# Tuning a nanobody against an MgtE intracellular domain

A protein surface that mixes greasy and polar groups poses a double problem: a binder must cover the nonpolar side chains while leaving the polar ones with partners or access to water. The site here was such a surface, a largely helical patch on the MgtE intracellular domain-containing protein of Thioalkalivibrio, and the binder was a nanobody. All structures and binding effects described here were computed, and none was measured in a laboratory.

Target sequence: MNQLYAGTGTPAHYSAHEAVTAAPILWRDERPDAAFEVVRRALRSGEAGTGRLRLMQLTGSVQADVMRQLPLEDAAHLARGLSNYALATICERLPASTARPILRSLPDFKRQGVEMILAHRRNL

Starting nanobody: QVQLQESGGGLVQPGGSLRLSCSASGSIGRLLVSGWYRQALGKQRELVANIFDSGVISYIDSVKGRFTISRDNAKNMVYLQMNSLKPEDTAVYFCNADFANALLPGDSDEYWGQGTQVTVSS

Backbone model:
């Protein structure tokens, strides 16, 4: 595991650049259960930032599967630390029955930002 | 790393105008979406306006027709022209921007400014 970047305005708990090069098993793993366990284990150990990094290393369909399987509180915890753009992308791959409770759990300003991105993508 | 800095806030009478600026500096990538949020004393932060990399603009209903968001890509600036200001527009205004992450598709790097106070009072 490469060191996490600690930059101004970038969460110190994940390293997007190193994730592409250092996570061979997760992005190659087509088994959502294995990906789910890695993310869940990170959350249980108090490492939500690590959980977000691992989530973002996954393909979009696996990201959605992981978010769908997590208890709402855990999915919401991950969502609060994702960028609005990244969260919108994940939510596009979720059923509304899963996405809507996650978005409702966010502070109003974050939900508004995500919803505006989603609306923009739907409009032509 | 990117830093966002707001300027242009101040005290103005009802009906007046202010122009807020948001300057982005540092290792600036491709802008995906930027916007303005505001937070009045004792209230929750709320979205005011967004501008997307496509040029599409969105506003909340309460500012539509009075506020105009725009950007200058050459200067890495986003602006909020605020006209016909009302006491209910009094708030700290925050700039927000998401920039593309070249290594993780679907991810972005999100930044916030420190905020600038706008006070509309007679």
């Amino acid at each position: 595991m490469n060191q996490l970047y600690a930059g101004t305005g970038t969460p110190a708990h994940y390293s997007a650049h190193e994730a592409v090069t250092a996570a061979p098993i997760l992005w190659r793993d087509e088994r959502p259960d294995a990906a789910f366990e890695v993310v869940r284990r990170a959350l249980r150990s108090g490492e939500a930032g690590t959980g977000r990094l691992r989530l973002m290393q996954l393909t979009g369909s696996v990201q959605a599967d992981v978010m769908r399987q997590l208890p709402l509180e855990d999915a919401a915890h991950l969502a609060r630390g994702l960028s609005n753009y990244a969260l919108a992308t994940i939510c596009e791959r979720l059923p509304a029955s899963t996405a809507r409770p996650i978005l409702r759990s966010l502070p109003d300003f974050k939900r508004q930002g995500v919803e505006m991105i989603l609306a923009h993508r739907r409009n032509l | 790393q990117v830093q966002l800095q707001e300027s242009g806030g101040g005290l103005v009478q009802p009906g007046g105008s202010l122009r807020l600026s948001c300057s982005a500096s540092g290792s600036i990538g491709r802008l995906l979406v930027s916007g303005w949020y505001r937070q009045a004393l004792g209230k929750q932060r709320e979205l005011v306006a967004n501008i997307f990399d496509s040029g599409v603009i969105s506003y909340i209903d309460s500012v539509k027709g009075r506020f105009t968001i725009s950007r200058d890509n050459a200067k890495n600036m986003v602006y909020l022209q605020m006209n016909s200001l009302k006491p209910e527009d009094t708030a700290v205004y925050f700039c927000n921007a998401d920039f593309a992450n070249a290594l993780l598709p679907g991810d972005s790097d999100e930044y916030w400014g420190q905020g600038t106070q706008v006070t509309v009072s007679s």

Residues are numbered sequentially along each chain, without an antibody numbering scheme.

At the start, the nanobody's framework residues Tyr37, Arg45 and Trp112 gathered around the target's Phe109, while Leu47 met the target's Gln112 and Met116. Phe52 in CDR2 lay against the target's Met116, Ile117 and His120, and both CDR1 and CDR3 reached its Tyr85. Each round made one change to the working design, the best so far, and was judged against it.

## Round 1: D98Q

Replacing Asp98 in CDR3 with glutamine improved predicted binding. The aspartate had only grazed the target's Asn84, Tyr85 and Ile117, whereas glutamine settled against Tyr85. A longer, neutral side chain probably suited this aromatic neighbor better than a carboxylate, which is costly to shield from water.

The nanobody also repositioned. Its Val33 reached the target's Met116 as Ser58 let go of it, and the backbones of its Gly106 and Ser108 formed hydrogen bonds to the target's Ala86 and Ser83, respectively. D98Q entered the working design.

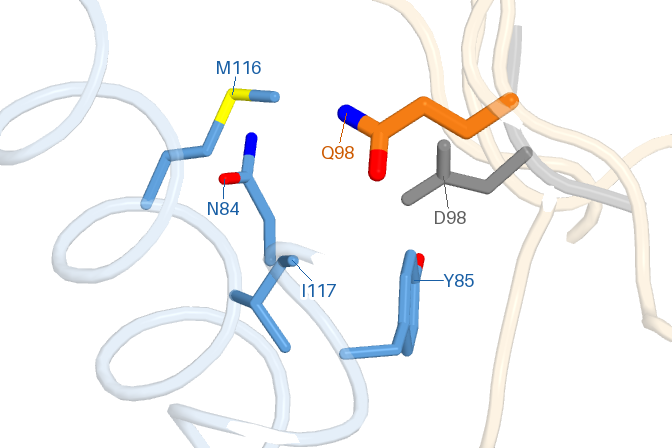
D98Q near the target's Asn84, Tyr85, Met116 and Ile117, with the old side chain gray, the new one orange and target residues blue. Only one of the repeated predictions is pictured each time, with dashes for its possible hydrogen bonds; the text counts only contacts that most of the models share.

## Round 2: I57T

Predicted binding was reduced when Ile57 in CDR2 became threonine. Neither residue held a lasting contact with the target, so the effect was presumably indirect. The nanobody moved, separating its Val33 from the target's Tyr85 and Met116 and breaking a hydrogen bond from its Ser54 to the target's His120. New contacts through the binder's Ser58, Gln98 and Leu104 apparently did not compensate, and Ile57 stayed.

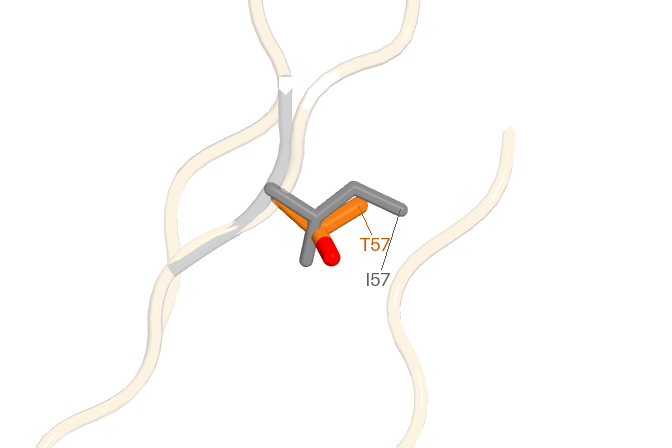
I57T, with the old binder laid onto the new pose and no target residue close enough to draw.

## Round 3: S108K

Lysine in place of CDR3's Ser108 sharply reduced predicted binding. The serine had hydrogen-bonded to the target's Ser83 through both backbone and side chain while resting against Tyr85. The variant could not be placed reliably on the target, so its contacts were unknown. A long, charged side chain may have fitted poorly where a small hydroxyl had served. Serine was retained.

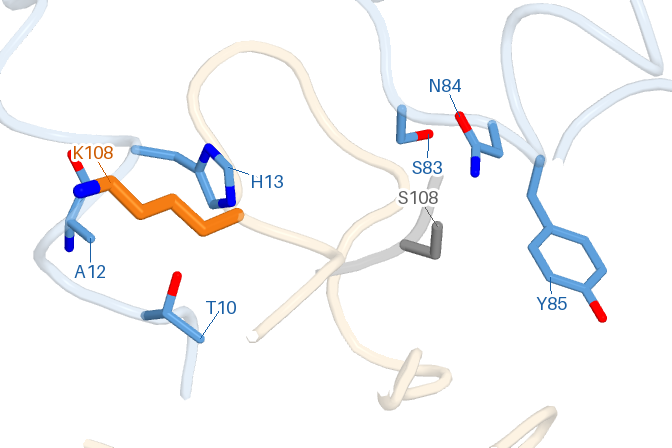
S108K laid onto the earlier design's pose, near the target's Ser83, Asn84 and Tyr85.

## Round 4: P105S

Exchanging Pro105 in CDR3 for serine also brought a large reduction in predicted binding. Neither residue consistently touched the target, but the binding geometry altered and the nanobody's Val33 lost the target's Met116. The contacts alone did not explain so large an effect. Proline restricts the backbone and may have held the loop in a useful shape, so losing it could have mattered at a distance. The change was dropped.

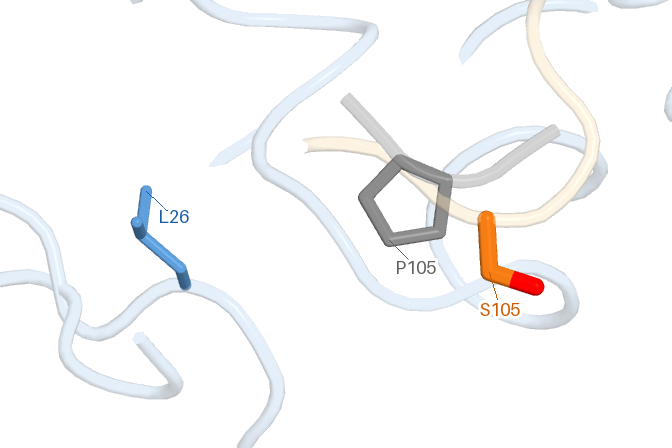
P105S, shown with the target's Leu26.

## Round 5: L32Q

With glutamine at CDR1 position 32, predicted binding was greatly reduced. Leu32 had lain against the target's Tyr85, and without it the model found no convincing arrangement of the complex. Glutamine is of broadly similar size but ends in a polar amide, suggesting that the ring favored a hydrocarbon partner at this spot. Leu32 remained.

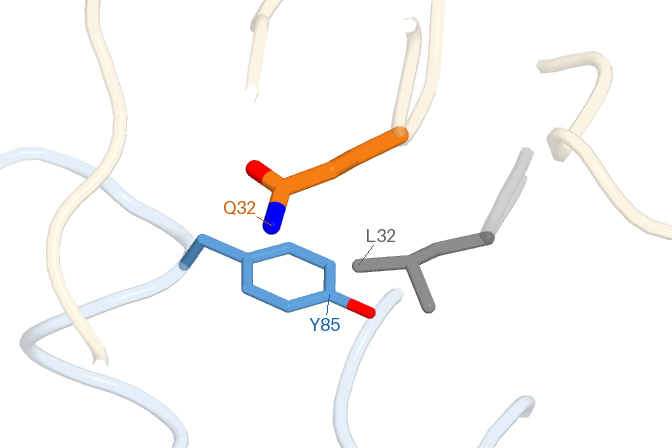
L32Q beside the target's Tyr85.

## Round 6: L103F

Changing Leu103 in CDR3 to phenylalanine left predicted binding essentially unchanged. Leucine had no persistent partner, while the larger ring reached the target's Ala16 as the nanobody adjusted its position. Touching a small side chain outside the main site seemed to add little, and the change was not adopted.

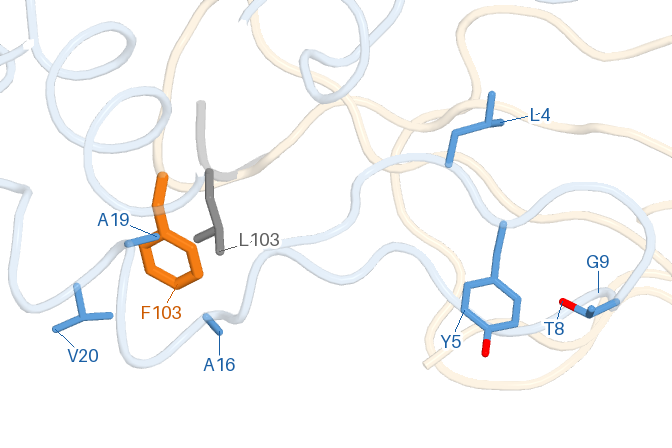
L103F with nearby target residues, including Tyr5, Ala16 and Val20.

## Round 7: D109T

Predicted binding was about the same with threonine replacing Asp109 in CDR3. Neither side chain engaged the target in a sustained way, which may explain why removing the charge mattered so little. Elsewhere, the binder's Gln98 gained contact with the target's Asn84, and its Gly106 lost the backbone hydrogen bond to Ala86. The working design kept Asp109.

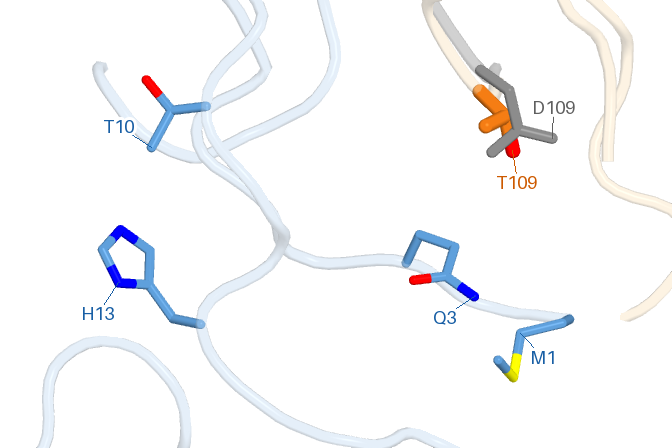
D109T near the target's Met1, Gln3, Thr10 and His13.

## Round 8: L32S

Serine at CDR1 position 32 reduced predicted binding severely. As with glutamine, the complex became too uncertain to read new contacts from. Two polar replacements of different sizes had now fared badly, supporting the inference that leucine's nonpolar surface against the target's Tyr85 was what mattered. Leucine was again kept.

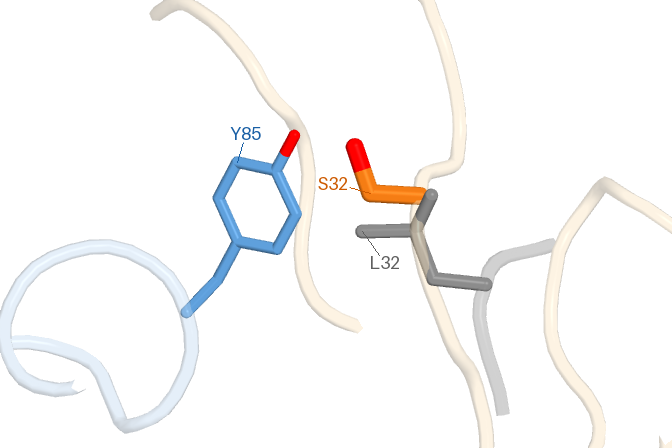
L32S beside the target's Tyr85.

## Round 9: A102T

Substituting threonine for Ala102 in CDR3 made no appreciable difference to predicted binding, and alanine stayed. Neither residue maintained contact with the target. The backbone hydrogen bond between the binder's Gly106 and the target's Ala86 disappeared, as in round 7, again without an evident cost. That bond therefore seemed dispensable on its own.

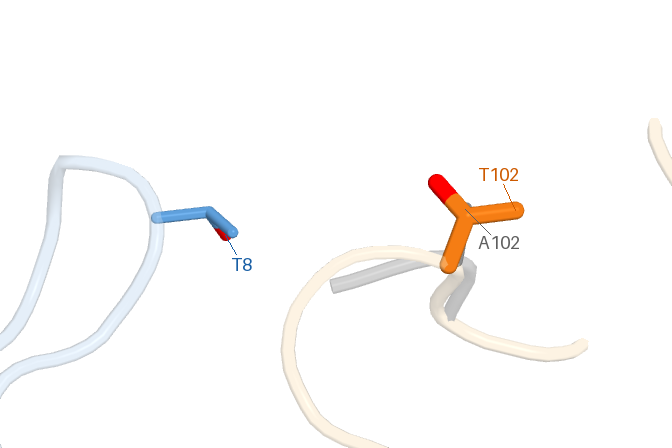
A102T, shown with the target's Thr8.

## Round 10: G106R

Predicted binding was strongly reduced by arginine in place of CDR3's Gly106. Glycine had bonded backbone to backbone with the target's Ala86. Arginine instead hydrogen-bonded to the backbone of the target's Leu58 and lay along Thr59 and Thr89. The nanobody was displaced, losing the contacts of its Val33 with the target's Met116 and its Gln98 with Tyr85.

Since the Ala86 bond had been lost harmlessly before, the likelier cause was that arginine's bulk, or the loss of glycine's flexibility, disturbed the wider fit. Gly106 was preserved.

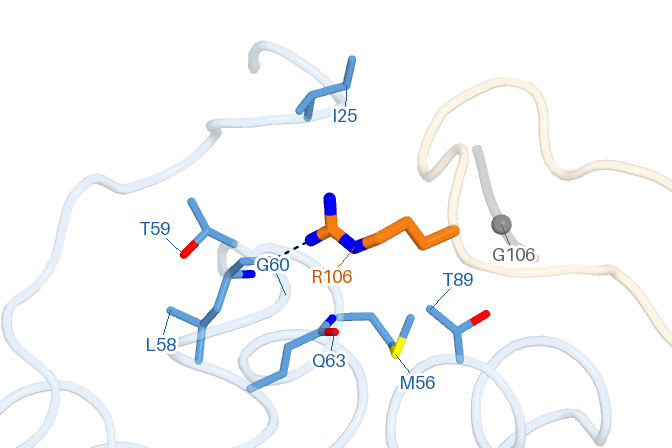
G106R among target residues including Met56, Leu58, Thr59 and Thr89.

## Round 11: L103E

Glutamate at CDR3 position 103 left predicted binding roughly where it was. Like leucine, it found no regular partner on the target. Aliphatic, aromatic and acidic side chains had all performed similarly here, as would be expected of a position mostly exposed to water. Leu103 was left in place.

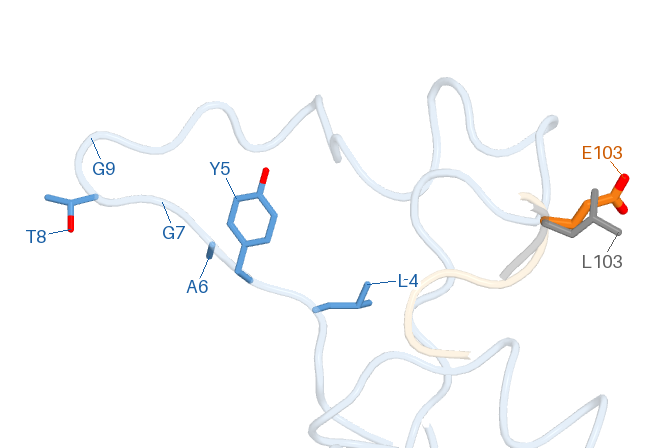
L103E near the target's stretch from Leu4 to Gly9.

## Round 12: S108L

Putting leucine at CDR3 position 108 caused a steep reduction in predicted binding, and no dependable model of the complex emerged. Leucine might have suited the target's Tyr85, but it lacked the hydroxyl that bonded to Ser83. Taken with the lysine result, this suggested a need for small size, that hydroxyl, or both. Ser108 stayed.

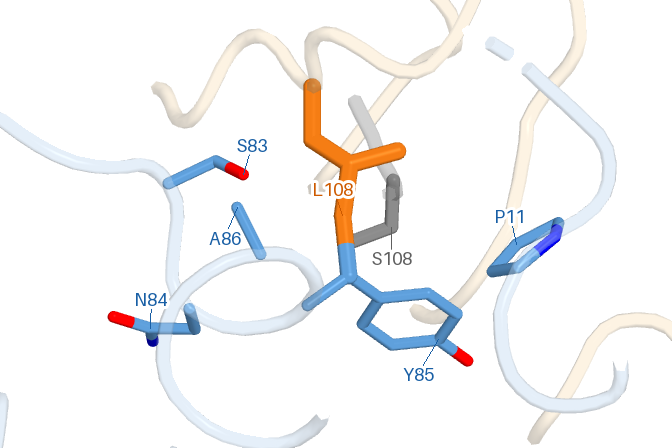
S108L with the target's Pro11, Ser83, Asn84, Tyr85 and Ala86.

## Round 13: V33W

Enlarging Val33 in CDR1 to tryptophan left predicted binding effectively unchanged. Valine had touched the target's Tyr85 and Met116, and tryptophan kept both while adding Ile117. As the nanobody resettled, its Leu32 backbone hydrogen-bonded to the target's Tyr85 and its Ser58 regained Met116, but its Leu47 and Asn50 lost that methionine. Gains and losses plausibly cancelled, and valine was retained.

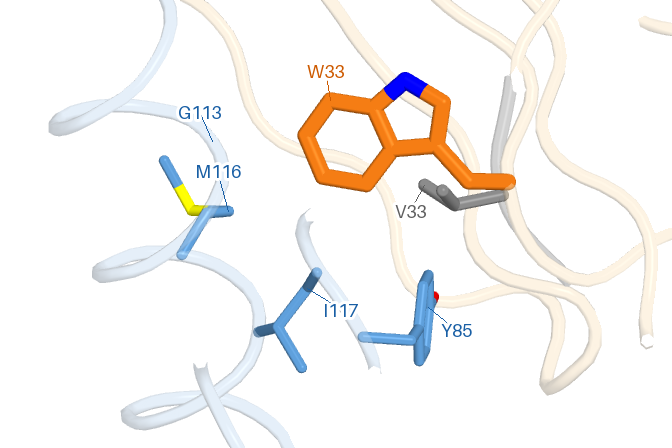
V33W with the target's Tyr85, Gly113, Met116 and Ile117.

## Round 14: S54D

Predicted binding improved when Ser54 in CDR2 became aspartate. Both residues hydrogen-bonded to the target's His120, so the gain came without a new partner. A carboxylate can accept a stronger hydrogen bond than a hydroxyl, particularly if the histidine carries some positive charge, and this may have been the reason. S54D joined D98Q in the working design.

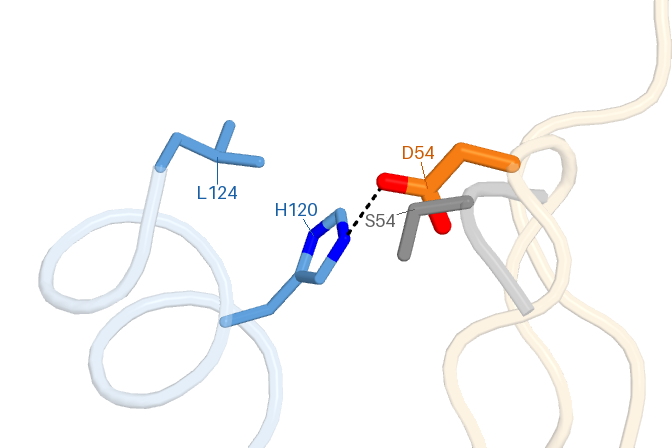
S54D near the target's His120 and Leu124.

## Round 15: D107I

Isoleucine in place of CDR3's Asp107 reduced predicted binding. Aspartate had rested against the target's Met56 and hydrogen-bonded to Ser83, while isoleucine kept only the Met56 contact. A greasier neighbor for the methionine apparently could not repay the lost polar interaction, so Asp107 remained.

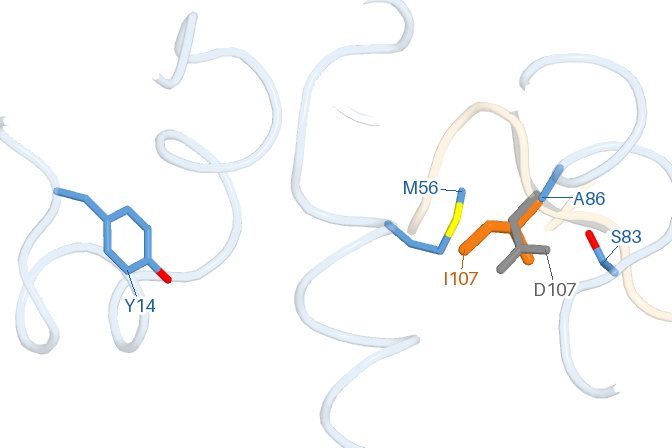
D107I with the target's Tyr14, Met56, Ser83 and Ala86.

## The resulting design

The best design carried D98Q and S54D. Its predicted binding was greatly improved over the start, and its interface was modelled with confidence.

Final nanobody: QVQLQESGGGLVQPGGSLRLSCSASGSIGRLLVSGWYRQALGKQRELVANIFDDGVISYIDSVKGRFTISRDNAKNMVYLQMNSLKPEDTAVYFCNAQFANALLPGDSDEYWGQGTQVTVSS

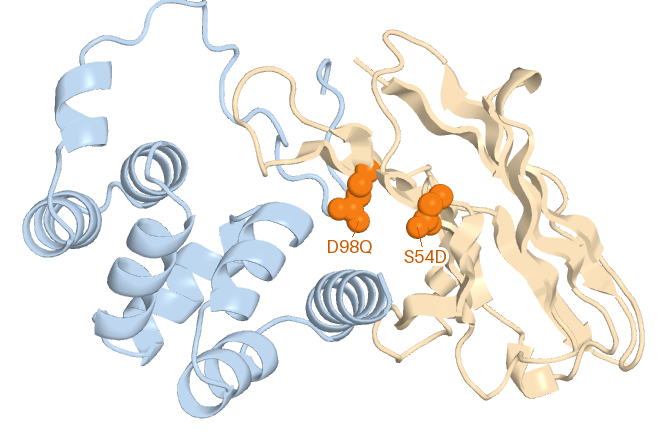
The whole final complex, with the target pale blue, the binder pale orange and the side chains that differ from the start as orange spheres.

## What this target wants from a binder

Around the target's Tyr85, the predictions favored nonpolar leucine at binder position 32, a nonpolar side chain at 33 and neutral glutamine over aspartate at 98. At the target's Ser83, they favored hydrogen-bonding partners: aspartate at 107 and a small serine at 108. The target's His120 was better served by aspartate than serine at binder position 54.

The nanobody's Tyr37, Arg45 and Trp112 covered the target's Phe109, and its Leu47 and Phe52 lay along the helix bearing Met116. These contacts were present at both start and finish, but the positions were never varied, so their preferences remained untested.

The predictions argued against polar residues at binder position 32, bulk at 106 or 108, and giving up the hydrogen bond at 107. They also favored keeping Ile57 and Pro105, despite their lack of lasting target contact. The changes tried at 102, 103 and 109 made little difference, and reaching more of the target, as at 33 and 103, was not by itself enough to improve predicted binding.